# Minibinder mutations against an archaeal CopG-family protein

The target is a ribbon-helix-helix protein of the CopG family, from Archaea.

Target sequence: MKTDTKITVRISKMELDAIDDFLVRHPEYKTRSDFIRYAAMKELEVLDKMQYHEEAVSVMLNKKLLSTFGDLVELGLFKDIGEAVDYFLSRFVQSRRFEEELATLLQGYSGTDRLIDNYKAQQEDRLSGRLRKGKGEMHDR

Starting binder sequence: DYVKVHLRLPKGRSLDIFQRVASRFLAENPGNPKAEKLREALAKIKSPADLVRFLISILNKYFQ

Structure prediction before any mutation:
């Protein structure tokens, strides 16, 4: 597209300083305007996908983790816990911490087995949730 | 302590990123029998729900 338009946005000094610090570490974005435009267009892409393709799921969350996500929702940073979870997990998967977890699983025999066992246990809980109702308590750890 | 929570997940983004990261990691470990077992386990993650369950099991370790 060749049509140029300009917009003006108000931003706090703290927000601007955070953007400038990021740009020092990531020169591929070139300017504040380039970064802001890129970020806005990426957020539009994310919101479009959320609008069309939400998926319902039941998971077992640690209470402390649930409380943390609930606090973020109450602060207005996310519309619900599912959005907060997806955002956090998308960042986690891109982190060095996640790569270290994969390396640990690869090197540890019991870690690999635990990953498989945890996935199977969550699948059983998923099936119990679909069958519904009669089951009020969890027996497994 | 764990609680059953019903979530509505946005689709697509986390799964796409995960698949790229996992593929790169496994490509750096060809022929390792443990890598093959891990590849089989990761290949079962085909939906955002599957991914969330897998990643939550990892993250729960940090909040115990």
């Amino acid at each position: 597209m060749k049509t140029d338009t300009k917009i003006t946005v108000r931003i706090s000094k703290m927000e601007l300083d955070a953007i400038d610090d990021f740009l020092v570490r990531h020169p591929e974005y070139k300017t504040r305007s380039d970064f802001i435009r890129y970020a806005a267009m990426k957020e539009l892409e994310v919101l479009d996908k959320m609008q069309y393709h939400e998926e319902a799921v039941s998971v077992m969350l640690n209470k402390k983790l649930l409380s943390t996500f609930g606090d973020l929702v109450e602060l207005g940073l996310f519309k619900d816990i599912g959005e907060a979870v997806d955002y956090f997990l998308s960042r986690f998967v891109q982190s060095r911490r996640f790569e270290e977890e994969l390396a640990t699983l690869l090197q540890g025999y019991s870690g690999t087995d635990r990953l498989i066992d945890n996935y199977k246990a969550q699948q059983e809980d998923r099936l119990s949730g679909r069958l519904r109702k009669g089951k009020g308590e969890m027996h497994d750890r | 302590d764990y609680v059953k929570v019903h979530l509505r997940l946005p689709k697509g983004r986390s799964l796409d990123i995960f698949q790229r990261v996992a593929s790169r990691f496994l490509a750096e470990n060809p022929g390792n029998p443990k890598a093959e077992k891990l590849r089989e386990a990761l290949a079962k993650i085909k939906s955002p729900a599957d991914l969330v369950r897998f990643l939550i099991s990892i993250l729960n370790k940090y909040f115990q």

All structures and binding effects described here come from computation, not from measurement.

## N32Q and F63L

The design carrying N32Q and F63L scores level with the starting binder, which remains the incumbent. In a binder loop, the longer Q32 rests against target L106, which asparagine only grazes, while binder K34 loses its packing there. In helix 3, L63 keeps phenylalanine's contacts with target N62 and L65 but not its backbone hydrogen bond to N62. Gains and losses may cancel.

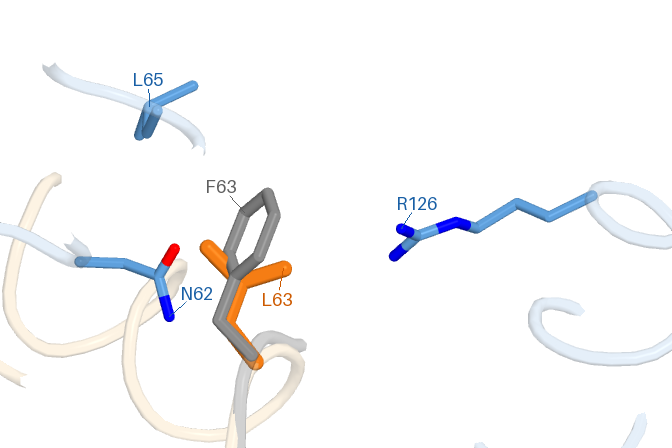
F63L beside target N62, L65 and R126, with the old side chain in gray, the new one in orange and target residues in blue. In every panel, a dashed line is a polar contact in that particular model; the text follows the consensus of the predictions, so the two can differ.

## V21I and I58V

With V21I and I58V, predicted affinity falls. In the incumbent, V21 in helix 1 touches target V93 and F98, and I58 in helix 3 meets target F92 and E101. Adding a carbon at one site and removing one at the other could disturb a close fit, but the variant cannot be placed reliably, so the cause is uncertain.

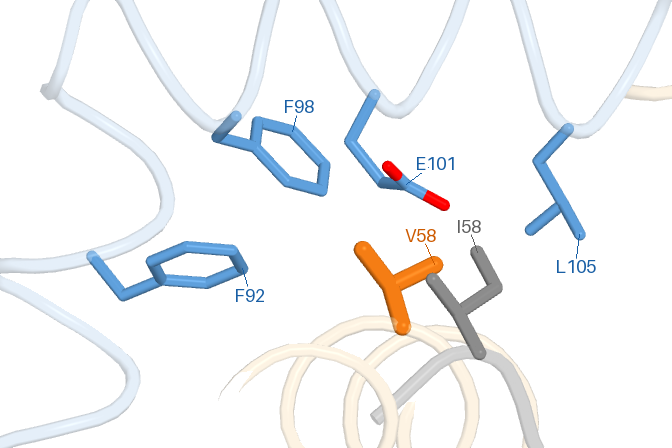
I58V with target F92, F98, E101 and L105.

## L7M

L7M is predicted to bind more weakly. This binder strand position keeps its backbone pairing with target V57, but methionine trades leucine's contact with target I81 for one with V57. The pose shifts, and binder V21, V52 and F54 lose hydrophobic contacts. Branched leucine probably seats the strand better than flexible methionine.

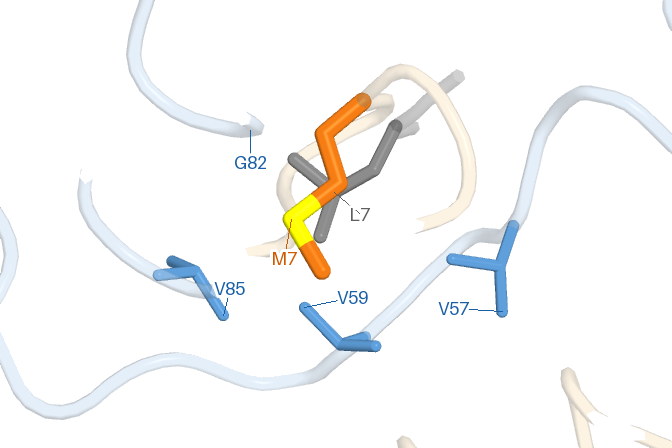
L7M with target V57, V59, G82 and V85, the old binder overlaid on the new pose.

## L7G and L55I

Combining L7G with L55I is expected to reduce affinity sharply, and no dependable pose emerges. Glycine removes the side chain that fills the space among target V59, I81, G82 and V85, and it favors strands poorly. In helix 3, β-branched isoleucine may fit less well than L55 against target L89, F92, V93 and F98. Either mutation could contribute.

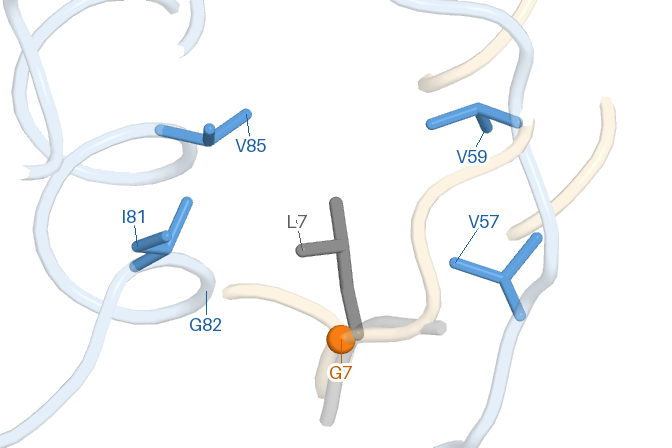
L7G on the incumbent's pose, with target V57, V59, I81, G82 and V85.

## K11R

K11R leaves predicted affinity essentially unchanged and is not retained. The binder's loop lysine only brushes target H53, whereas arginine hydrogen-bonds to it and also lies against target K49 and M50. The salt bridge from binder R24 to target E99 disappears, perhaps offsetting the gain.

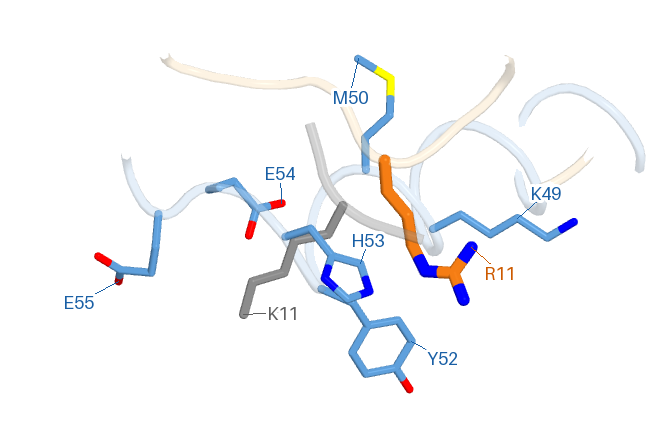
K11R with target K49, M50, H53 and neighboring residues.

## P10I and K34L

The P10I and K34L design is inferior by the score. In the incumbent, loop residue P10 sits against target E83 and D86, and K34 in helix 2 touches target L106 and hydrogen-bonds to the backbone of Q107. Isoleucine lacks proline's rigidity, and leucine's side chain cannot donate that bond. With the pose unresolved, both explanations are tentative.

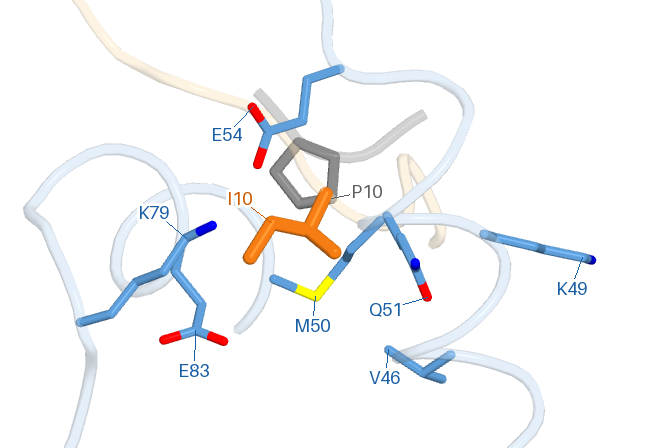
P10I on the incumbent's pose, with target residues including K49, M50, E54 and E83.

## K44G

K44G makes no appreciable difference to predicted binding, and the incumbent stands. Lysine in helix 2 leans on target Y119, while glycine has no lasting target contact. That packing apparently contributes little in this design.

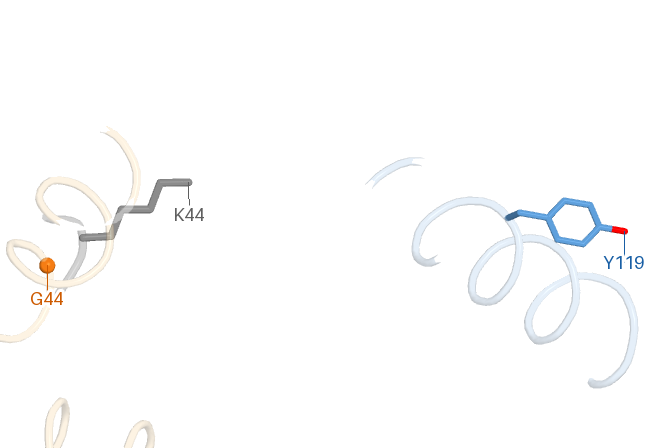
K44G with target Y119.

## R8H

The score does not separate R8H from the incumbent, so arginine stays. On the binder strand, R8 forms a salt bridge with target E54; histidine gives this up and only skims nearby target residues, including Y52, E55 and D80. The bridge seems dispensable, as water-exposed ion pairs often are.

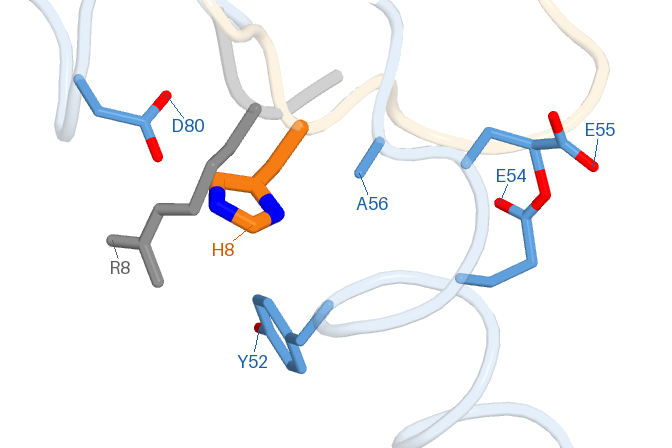
R8H with target Y52, E54, E55, A56 and D80.

## K34M and K44D

Predicted affinity falls when K34M is paired with K44D, and the binder's placement becomes uncertain. Both mutations remove positive charge from helix 2. Methionine, like leucine, cannot replace lysine's hydrogen bond to the target Q107 backbone, and aspartate introduces negative charge where K44 meets target Y119. Their effects cannot be separated.

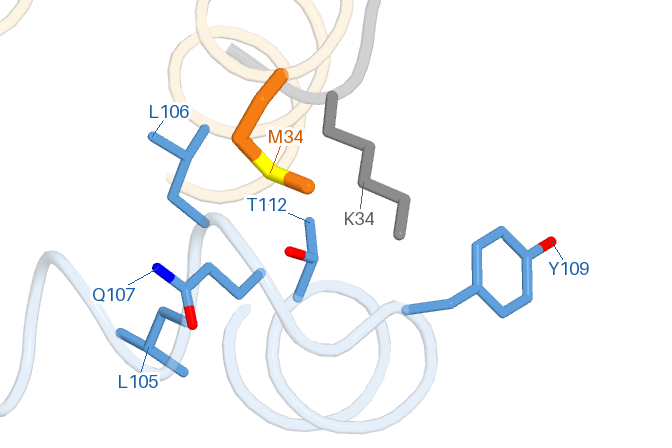
K34M on the incumbent's pose, with target L105, L106, Q107, Y109 and T112.

## L59F

L59F is expected to reduce affinity. In helix 3, leucine nestles against target F88, L89 and F92; phenylalanine keeps the last two but exchanges F88 for L65. Binder L55 also loses target F92, and binder F63 loses target N62. The ring may be too bulky to fit without displacing its neighbors.

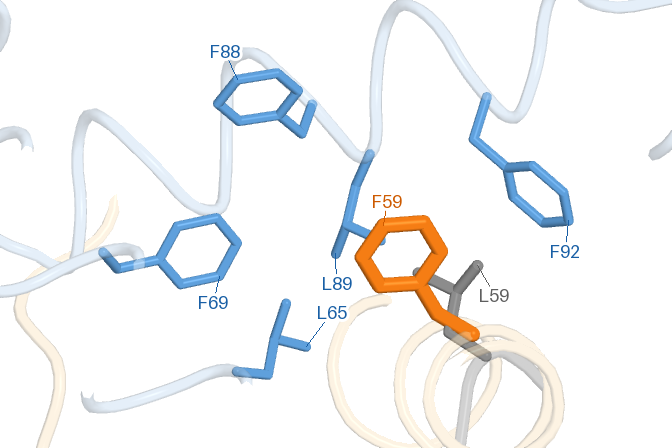
L59F with target L65, F69, F88, L89 and F92.

## L38F and Y62I

Together, L38F and Y62I are predicted to bind more tightly, and this design becomes the incumbent. In helix 2, L38 reaches only target L106, whereas F38 also covers L105, Y109 and L115. In helix 3, I62 gives up tyrosine's hydrogen bond to target E101 but packs against F92, R97 and E101.

Elsewhere, binder R13 gains a salt bridge to target D86, and binder K34 and K44 gain hydrogen bonds to the backbones of target Y109 and D113, respectively, although binder F63 loses target N62. Broader hydrophobic burial plausibly explains the improvement, but neither mutation is isolated.

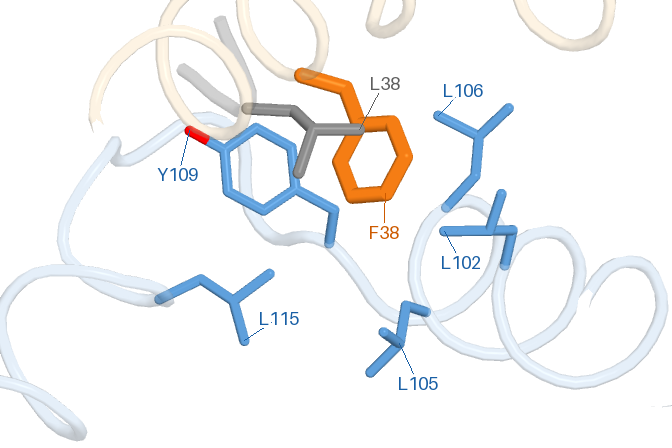
L38F with target L102, L105, L106, Y109 and L115.

## K37R and K44G

Adding K37R and K44G to the new incumbent makes predicted affinity fall steeply. In helix 2, K37 only grazes target Y109 and G111, while R37 forms salt bridges with target D113 and D117. Yet K44 already pairs with those aspartates in the incumbent and touches target I116, all of which glycine forfeits. Binder K34 also loses its hydrogen bonds to target Q107 and Y109. K44G is neutral in the starting binder, so either K44 matters more in its new setting or R37 is disruptive.

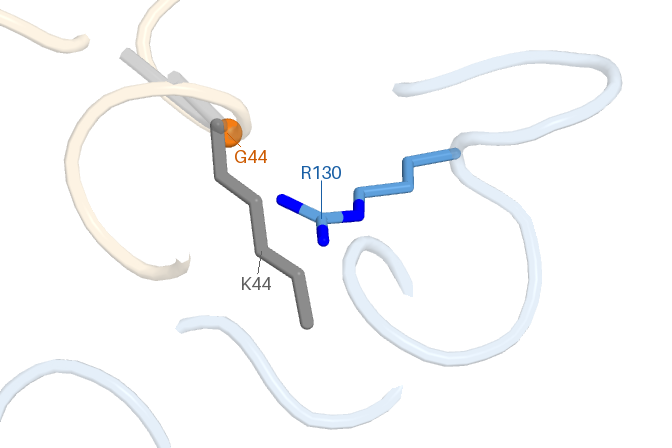
K44G with target R130, the old binder overlaid on the new pose.

## L42M

L42M is markedly inferior by the score. Leucine in helix 2 makes only glancing contact with target I116, and methionine has no persistent partner, so direct contacts hardly explain the drop. Binder K34 and K44 lose hydrogen bonds to the target backbone, suggesting that L42 helps position the helix.

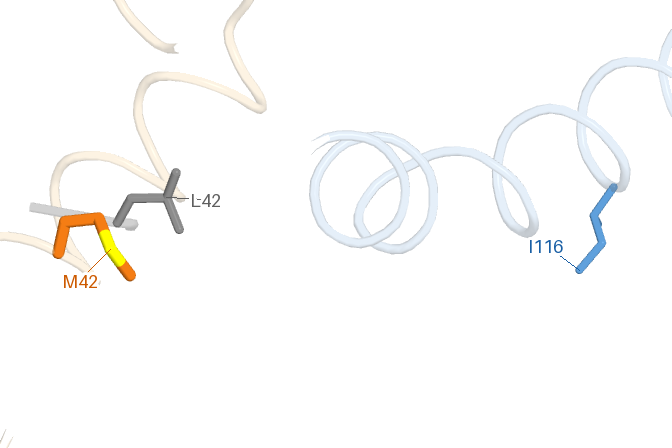
L42M with target I116.

## S14P and F25M

The design with S14P and F25M is predicted to bind more weakly. Both lie in helix 1. Proline replaces serine's hydrogen bonds to target D86 with packing against S90, and may strain the helix. Methionine keeps phenylalanine's contacts with target L102 and A103 but misses L106, while binder F38 loses target L105 and Y109. Either mutation might loosen the interface.

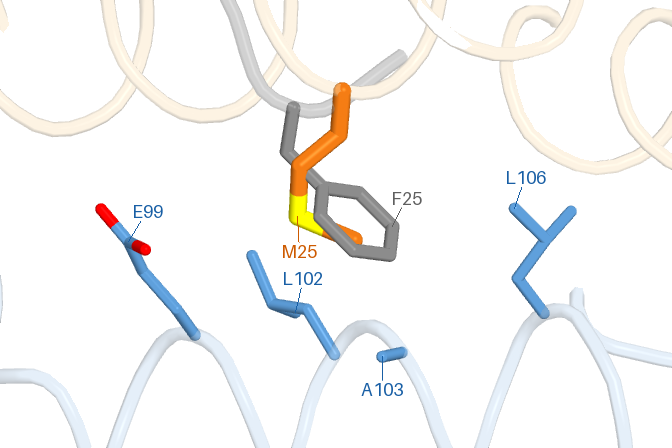
F25M with target E99, L102, A103 and L106.

## I17R

A large loss of affinity is predicted for I17R. Arginine in helix 1 touches the same target residues as isoleucine, S90, V93 and Q94, so these contacts alone do not account for it. Placing a charge beside the nonpolar V93 may be costly. Farther away, binder L7 loses its packing against target V57, and binder K34 loses target Y109.

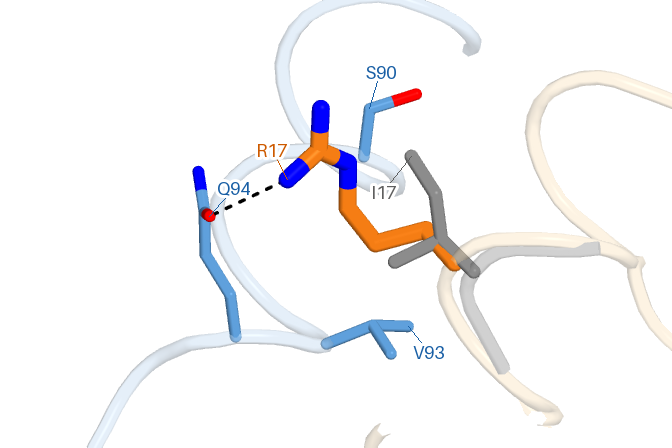
I17R with target S90, V93 and Q94, the old binder overlaid on the new pose.

## S14L

With S14L, predicted affinity rises, and the mutation joins L38F and Y62I in the incumbent. Leucine abandons serine's hydrogen bonds to target D86 and lies against target L89 and S90. Binder L42 and L59 gain contacts with target I116 and L89, respectively, while binder R13 loses its salt bridge and L55 loses target F92. A nonpolar, helix-favoring residue appears to be worth more here than the polar bonds.

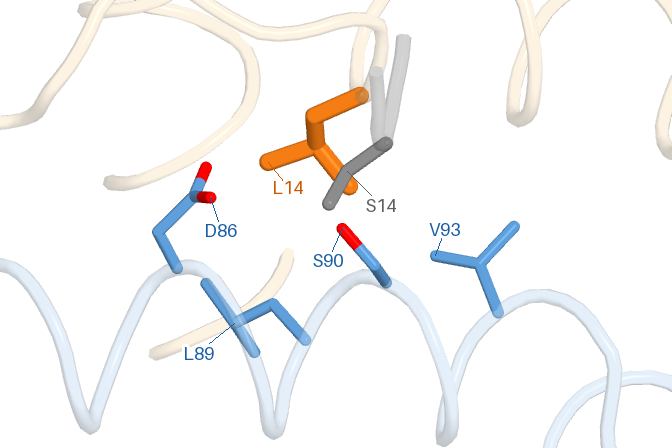
S14L with target D86, L89, S90 and V93.

## K4R and D50Q

K4R with D50Q is expected to bind about as well as the incumbent, and neither is kept. On the strand, R4 retains lysine's contact with target M60, loses L127 and adds a hydrogen bond to S58. In helix 3, Q50 exchanges aspartate's salt bridge with target K120 for packing against I116. These trades seem to balance.

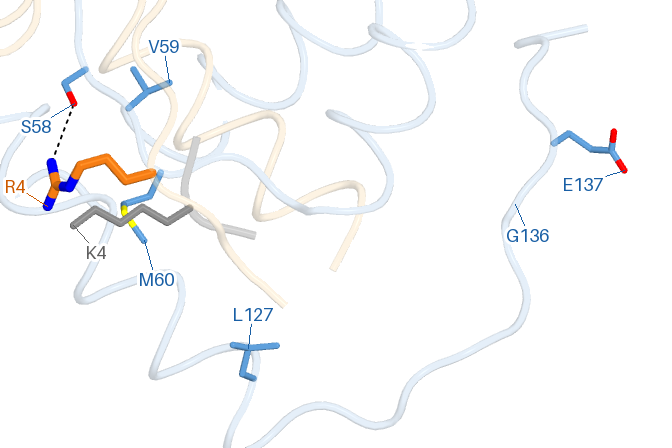
K4R with target residues including S58, V59, M60 and L127.

## L9F and F54I

L9F and F54I together are inferior by the score. On the strand, F9 preserves the backbone pairing with target E55 and reaches V85 and D86, but neighboring binder L7 loses its packing against target V57. In helix 3, F54 spans target L105, I116 and Y119, while I54 touches only I116. Crowding at the strand, reduced coverage at the helix, or both may be responsible.

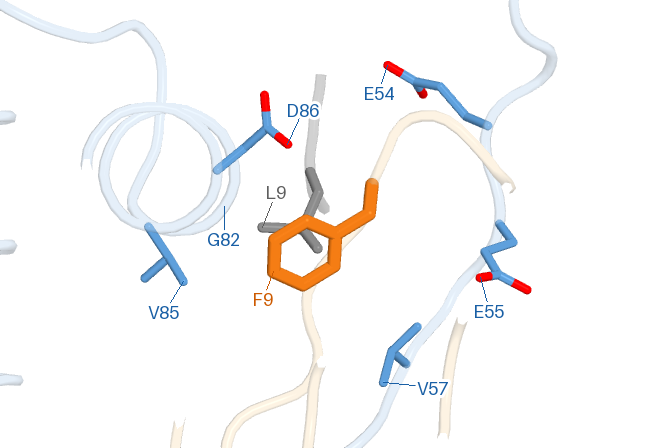
L9F with target E54, E55, V57, G82, V85 and D86.

## D50Q and K61R

Predicted affinity holds steady with D50Q and K61R, leaving the incumbent in place. In helix 3, Q50 gives up the salt bridge to target K120 and finds no stable partner. R61 keeps lysine's hydrogen bond to target Y119 and adds a salt bridge to E101, possibly compensating.

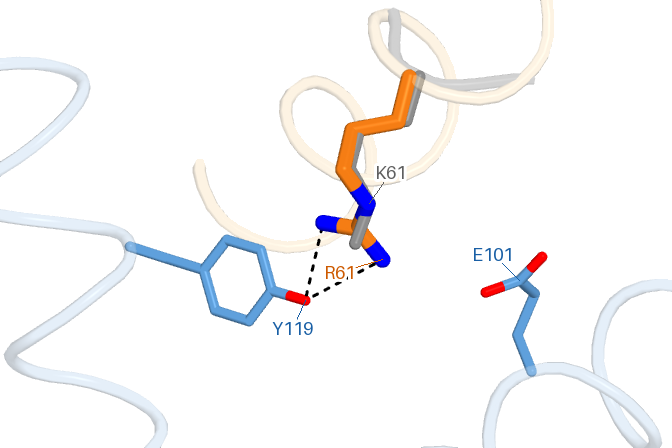
K61R with target E101 and Y119.

## The resulting design

The best design carries S14L, L38F and Y62I. It is far superior to the starting binder by the score, and its interface is predicted with confidence.

Final binder sequence: DYVKVHLRLPKGRLLDIFQRVASRFLAENPGNPKAEKFREALAKIKSPADLVRFLISILNKIFQ

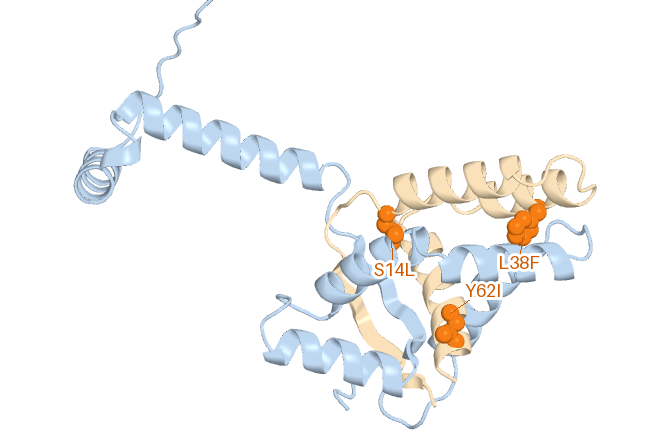
The final complex, with the target in pale blue, the binder in pale orange and the mutated side chains as orange spheres.

## What the predictions favor

The modelled interface rests on strand pairing and hydrophobic packing. Binder V3, V5, L7 and L9 pair through their backbones with target L61, V59, V57 and E55, and leucine is the preferred side chain among those tried at position 7.

Against the target surface from F88 to F98, the predictions favor aliphatic side chains: leucine at binder positions 14 and 59, and isoleucine at 17. The target patch around L102, L105, L106, Y109 and I116 is covered by the aromatic binder residues F25, F38 and F54. The evidence for these rings, and for I62, comes from paired mutations.

In helix 2, L42 is worth keeping despite its modest contact. So, more tentatively, are K34, which bonds to the target backbone, and K44, which faces target D113 and D117. Exchanging polar residues at binder positions 4, 8, 11, 50 and 61 brings no predicted benefit, even when new bonds form.

The predictions argue against charge at binder position 17, an aromatic ring at 59, and methionine in place of L7 or L42.